# Reading a Strand and a Helix Start: A Minibinder on a HAD-like Hydrolase

The target is a haloacid dehalogenase-like hydrolase from Pirellulaceae, shown here as a sequence that may be only one domain of the protein. The site poses a mixed chemical problem. Its strands present an aromatic ring (F19), an aliphatic side chain (I24) and a proline (P25) alongside two positive charges (R17, K22). Close by, a helix offers small polar residues (T27, S28), then V30 and the acidic D31. A binder has to cover the greasy patches without leaving the charged and polar groups unanswered.

Target sequence: MERKRIIYIDVDDTLIRTFGTKQIPMTSCVDYVRRMHADGHTLYCWSRGGAEYSRDVAASLGIDECFLGFLPKPDVVLDDRGADLLDYCEFILPSNASNH

The binder is a 79-residue helical minibinder that meets this site with its helices 1 and 3.

Starting design: NNIGKLSPAQLARYKQPAKVFKLLKEVFEEWVAEGKLSKKAIKEIERLIKEFKKEFKKAEDLNKIMNLNEQINDVLARQ

Here is the predicted structure of the unmutated complex.
């Protein structure tokens, strides 16, 4: 059994793609969220659109309960590692969600 | 074609891919009308729509049906 992890999930071009006024679910990523939640991982959802937007989109997809919290993506980060602050993280592209 | 022969539990698995397909087709038709798609993109998406309909009627491989939706999505996104 894998160790419990902290996973941040983006909204735009990850959970949905927007074409004009239509939001299209990205099903493989939605399924990834459901699987990671079922496996006991801690999930946060975040976006440049803000915490409320993140929550609203997750709710529209029926996965808001999979997340412990919703966050905006930051404009400024005060951190001694600067641009390297996430060097310890595994980065997964949405196209690879079904394989992870 | 097996779609009409599926149990309620089996049909439930196809509901979301069908909804996603309908939305993608609506975007496609709107963008054709607005002149936002190359001739190559139109031909490719038309091929994928035909293949989706064929595979959906078979109802033999849900992952292939989901993958076809992702392919339509990706062609639209590259425009």

In the starting model, helix 1 of the binder lays V20, L23, L24, V27 and W31 along P25, I24, K22 and F19 of the target. Helix 3 brings N73 and D74 to R17, E70 to S28, M66 to T27, and L76 and A77 to the area around F19. Each round below makes one mutation in the best design so far, called the reference. Structures and outcomes alike are computed, and no experiment has tested any of them.

## Round 1: A77K

A77, on helix 3 of the binder, rests against R17 and F19 of the target. The mutation A77->K replaces a small methyl group with a long, positively charged chain.

The A77K variant is likely to bind the target about as well as the reference, which stays as it was. In the model, K77 keeps both neighbors and adds a salt bridge with the target's D13. Perhaps that attraction is offset by the cost of placing a second positive charge near R17.

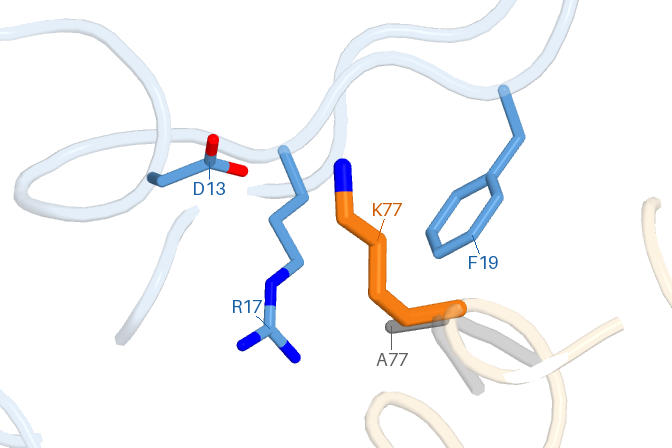
Close-up of A77K, with the old side chain in gray, the new one in orange and target residues D13, R17 and F19 in blue. Only one of the repeated predictions is pictured each time, with dashes for its possible hydrogen bonds; the text counts only contacts that most of the models share.

## Round 2: E70D

E70, on helix 3 of the binder, hydrogen-bonds to the target's S28. E70->D keeps the negative charge but shortens the side chain by one carbon.

Under E70D, the predicted affinity of this binder moves upward, and the variant becomes the new reference. D70 keeps its bond to S28 and adds hydrogen bonds to the backbone of T27 and S28. Elsewhere, the binder's P17 reaches T27, V27 reaches I24 and M66 reaches D31, while E26 and V27 let go of K22. The likely reason is that the shorter acid is better placed to satisfy the polar groups here.

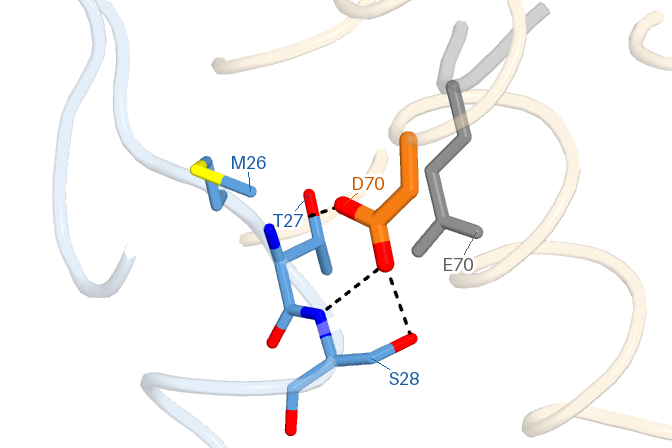
Close-up of E70D beside target residues M26, T27 and S28.

## Round 3: D70T

The same binder position changes again. D70 now hydrogen-bonds to S28 and to the backbone of T27 and S28; D70->T swaps the acid for a neutral side chain with a hydroxyl and a methyl group.

Predicted binding to the target, given D70T, drops, so D70 stays in the reference. T70 makes only glancing contact with S28, and the hydrogen bonds of D70 are gone. The binder's N67 also loses a hydrogen bond to S98, though V27 regains K22. It seems that a hydroxyl cannot stand in for the carboxylate at this spot.

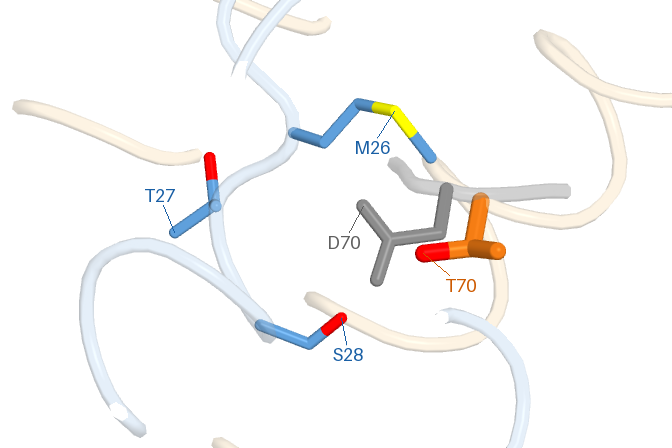
Close-up of D70T beside target residues M26, T27 and S28.

## Round 4: L23T

L23, on helix 1 of the binder, sits against the target's I24. L23->T makes this side chain smaller and more polar.

Following L23T, the modelled binder–target complex shows impaired binding, and the reference is kept. T23 still touches I24, so the contact survives in name. A plausible reason is that threonine offers less nonpolar surface to an aliphatic partner.

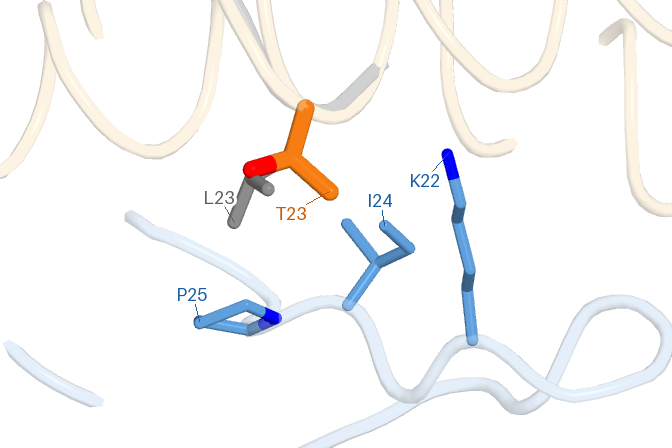
Close-up of L23T beside target residues K22, I24 and P25.

## Round 5: L76M

L76, on helix 3 of the binder, lies against the target's F19. L76->M trades a branched nonpolar side chain for a straight, flexible one.

Binding-wise, the L76M variant is predicted to be unchanged, and L76 remains in the reference. M76 holds on to F19; elsewhere, the binder's V27 gains K22 while L23 loses I24. Both side chains are nonpolar and similar in size, which probably explains why F19 accepts either.

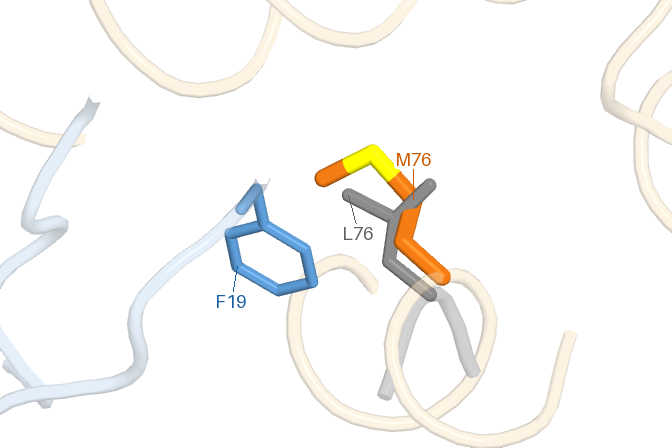
Close-up of L76M beside target residue F19.

## Round 6: L23F

L23 of the binder, still resting on I24 in the reference, is changed a second time. L23->F puts a bulky aromatic ring where the leucine was.

The L23F change seems to hurt predicted binding, and the reference does not move. The model gives no reliable placement for this complex, so no new contacts can be read from it. The ring may simply be too large for the space beside I24.

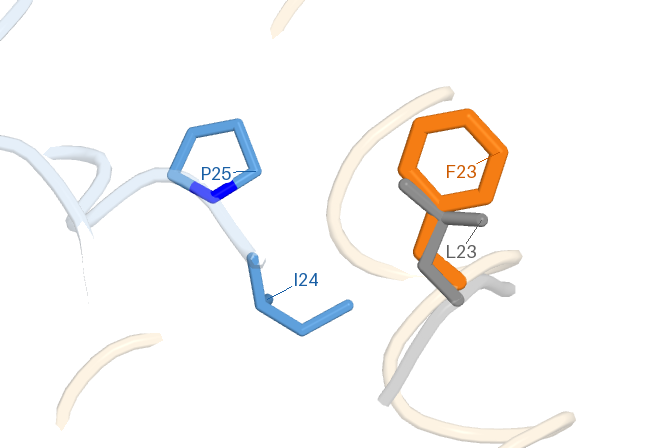
Close-up of L23F beside target residues I24 and P25.

## Round 7: L76E

Binder residue L76 covers F19 of the target. L76->E introduces a negative charge in place of a nonpolar side chain.

The L76E variant is likely to bind the target far less avidly than the reference, which stands. Once more the complex cannot be placed with confidence, and the new contacts are unknown. A charged group is probably a poor substitute for leucine against an aromatic ring.

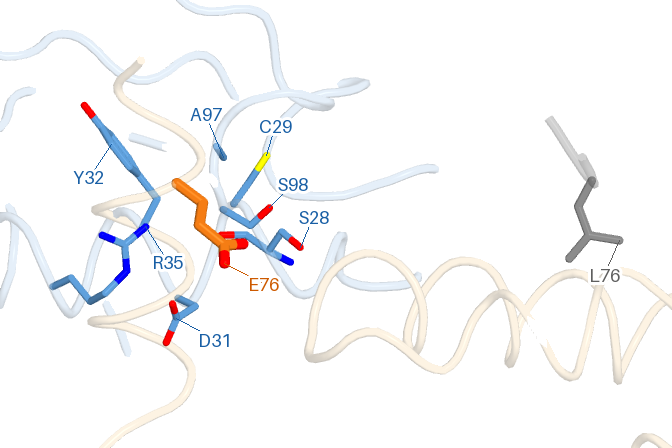
Close-up of L76E laid onto the earlier design's pose, with S28, D31, Y32, R35 and S98 among the target residues drawn.

## Round 8: V20L

V20, on helix 1 of the binder, sits against the target's P25. V20->L is a conservative step: still aliphatic, but one carbon longer.

Under V20L, the predicted affinity of this binder moves sharply downward, and V20 is retained. With no dependable pose for the variant, its contacts cannot explain the fall. The added length may be more than the space near P25 allows.

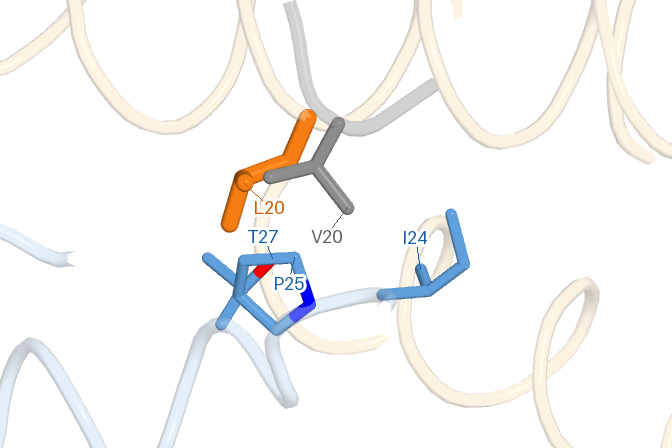
Close-up of V20L beside target residues I24, P25 and T27.

## Round 9: L24E

L24, on helix 1 of the binder, leans on the target's I24. L24->E replaces an aliphatic side chain with an acidic one.

Predicted binding to the target, given L24E, rises strongly, and the variant becomes the reference. E24 still lies against I24. Around it, the binder's Q16 gains V30, V27 gains K22 and N69 gains T27, while P17 loses T27, L23 loses I24 and E30 loses a salt bridge with K22. These mixed changes do not account for so large a gain.

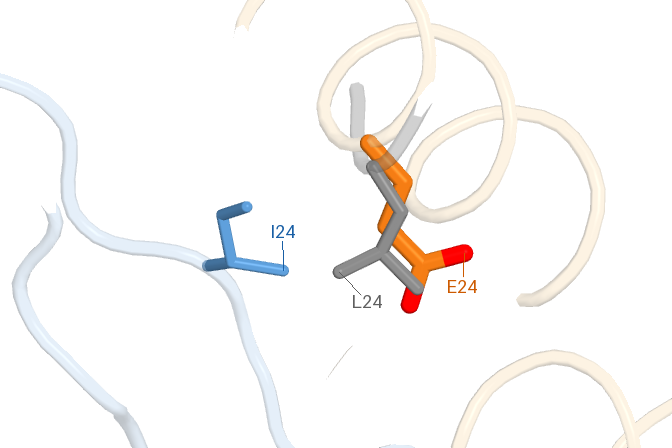
Close-up of L24E beside target residue I24.

## Round 10: A12E

A12 lies on helix 1 of the binder, with no lasting contact to the target. A12->E adds a longer, negatively charged side chain there.

Following A12E, the modelled complex shows unchanged binding, and the reference keeps A12. E12 finds no lasting partner on the target either, which fits a position outside the interface.

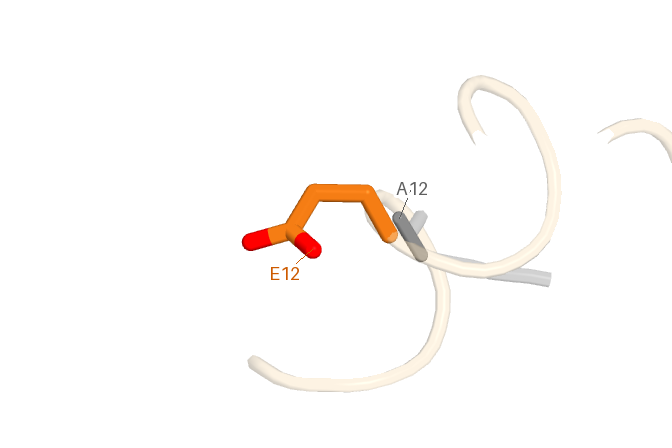
Close-up of A12E, where no target residue is close enough to be drawn.

## Round 11: V20T

V20 of the binder still sits against P25. V20->T keeps roughly the same size and branching but swaps a methyl for a hydroxyl.

Binding-wise, the V20T variant is predicted to be unchanged, and V20 stays in the reference. T20 only grazes I24, P25 and T27, while the binder's N73 gains a hydrogen bond to the backbone of P25. Similar size may be why threonine is tolerated where the longer leucine was not.

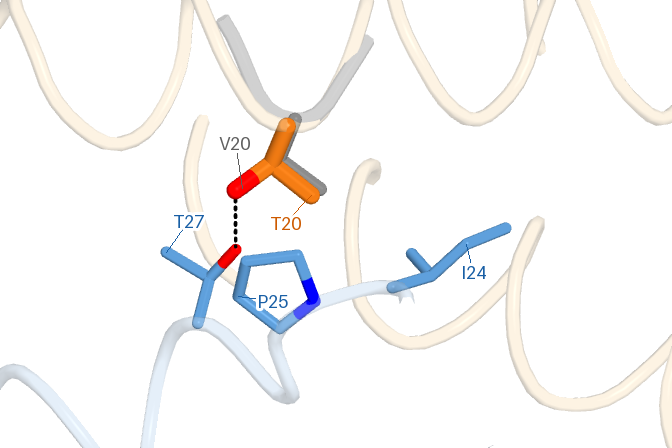
Close-up of V20T beside target residues I24, P25 and T27.

## Round 12: N67Q

N67, on helix 3 of the binder, has no lasting contact with the target in the current reference. N67->Q lengthens the side chain and keeps its amide.

The N67Q change seems to do nothing to predicted binding, and N67 is kept. Q67 reaches S28 and S98, but only loosely; such slight contacts would be expected to add little.

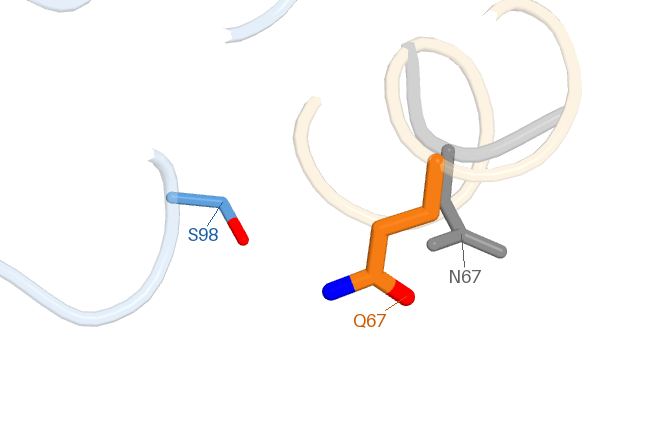
Close-up of N67Q beside target residue S98.

## Round 13: Q16M

Q16, on helix 1 of the binder, touches the target's V30. Q16->M exchanges a polar amide for a nonpolar side chain of similar length.

The Q16M variant is likely to bind the target more avidly than the reference, and it takes over that role. M16 meets the same residue, V30. The likely gain is in character rather than reach: a nonpolar side chain suits a valine better than an amide does.

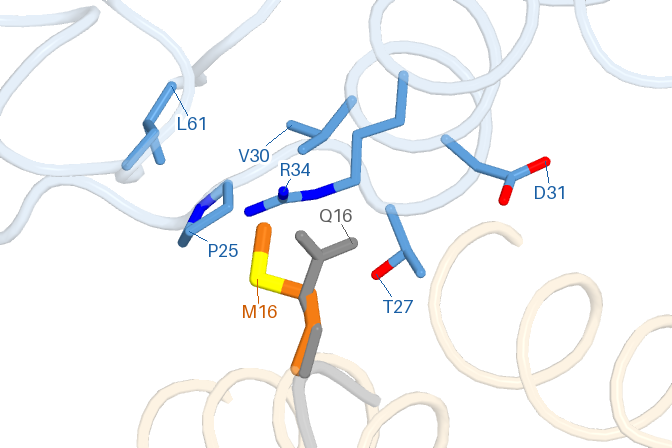
Close-up of Q16M, with P25, T27, V30, D31, R34 and L61 of the target drawn.

## Round 14: N73L

N73, on helix 3 of the binder, hydrogen-bonds to R17 and rests against R17 and F19. N73->L makes the side chain nonpolar.

Under N73L, the predicted affinity of this binder moves downward, and N73 remains. L73 contacts F19, I24 and M26 but gives up R17, and D70 loses its hydrogen bond to the backbone of S28. New contacts elsewhere, including a salt bridge from the binder's R13 to D31, do not make up the difference. Losing a polar partner for R17 is the probable cost.

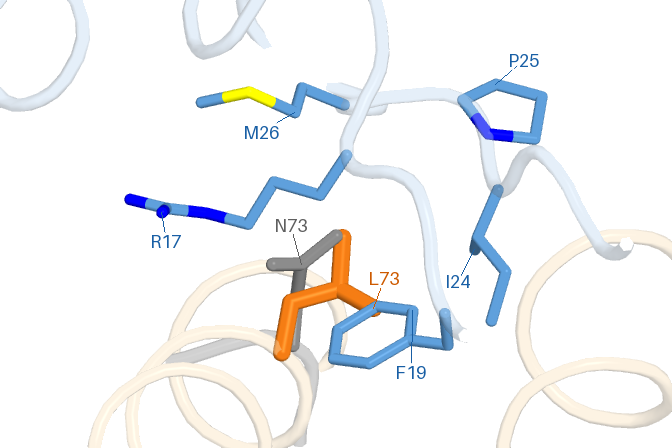
Close-up of N73L beside target residues R17, F19, I24, P25 and M26.

## Round 15: A12E

The mutation A12->E returns, this time in a reference that carries M16. A12 still has no lasting contact with the target.

Predicted binding to the target, given A12E, stays level, and A12 is kept. E12 again finds no lasting partner, so the site is probably just as indifferent to this residue in the new background.

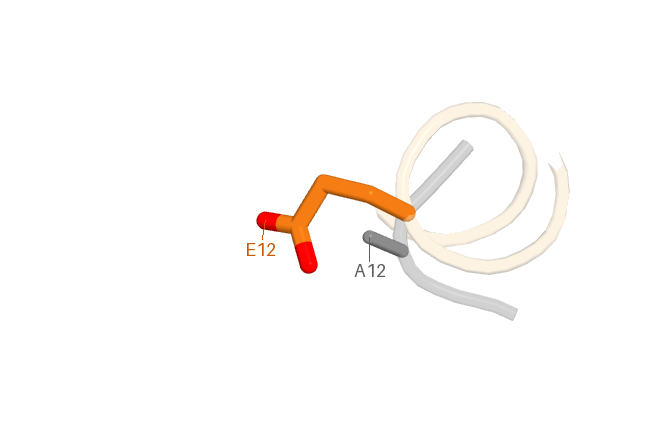
Close-up of A12E in the design carrying M16, where no target residue is close enough to be drawn.

## Round 16: E24L

E24, on helix 1 of the binder, lies against the target's I24. E24->L restores the residue of the starting design, now alongside D70 and M16.

Following E24L, the modelled complex shows badly impaired binding, and E24 stays. L24 touches I24 just as E24 does. The binder's P17 gains T27 and N67 gains hydrogen bonds to S28 and S98, while N69 loses T27 and D70 loses the backbone of S28. The contacts again leave the size of the effect unexplained, but the preference for glutamate now appears in two backgrounds.

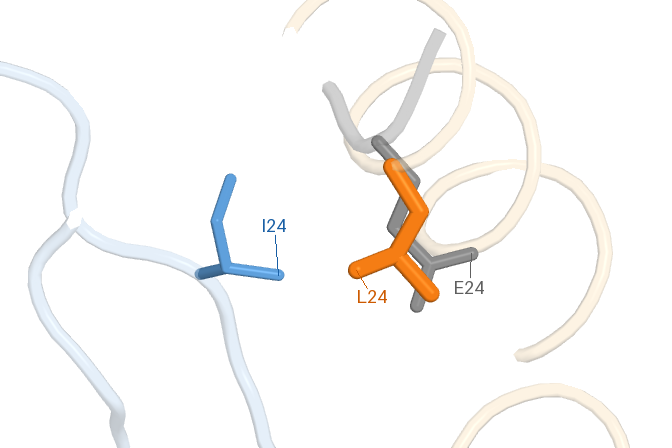
Close-up of E24L beside target residue I24.

## The design that stands

The best design is the reference from round 13, which differs from the start by E70D, L24E and Q16M. It is predicted to bind far better than the starting design, and its modelled interface is confident.

Final design: NNIGKLSPAQLARYKMPAKVFKLEKEVFEEWVAEGKLSKKAIKEIERLIKEFKKEFKKAEDLNKIMNLNDQINDVLARQ

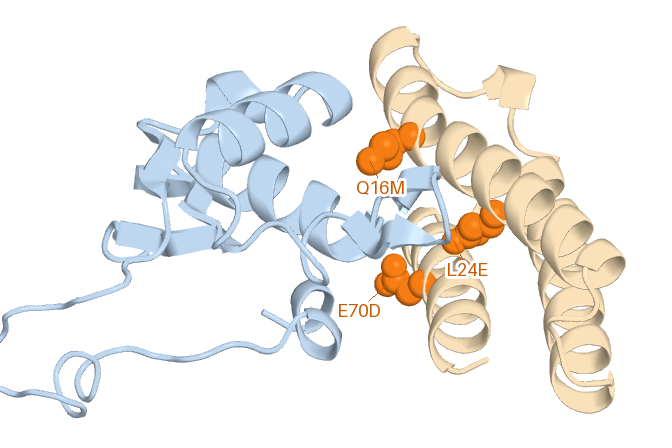
The whole final complex, with the target in pale blue, the binder in pale orange and the side chains that differ from the start as orange spheres.

## What this target wants from a binder

The predictions favor a binder that matches each patch in kind. Against I24, position 23 does best with leucine: both a smaller polar residue and a larger aromatic one are expected to weaken binding. Near P25, position 20 accepts valine or threonine, but not the longer leucine. Against F19, position 76 takes leucine or methionine and should avoid glutamate. Facing V30, position 16 prefers methionine to glutamine.

The polar positions are just as selective. Near T27 and S28, position 70 favors aspartate over both glutamate and threonine. At R17, asparagine at position 73 is preferred to leucine; D74 adds a salt bridge there, though no round tests it. W31 and V27, which cover F19, are likewise untested.

Position 24 carries the sharpest warning. Glutamate is strongly favored over leucine even though both touch I24, so a nonpolar neighbor does not always call for a nonpolar side chain. Positions 12, 67 and 77 tolerate the changes tried and appear to offer little leverage, even where a new salt bridge forms.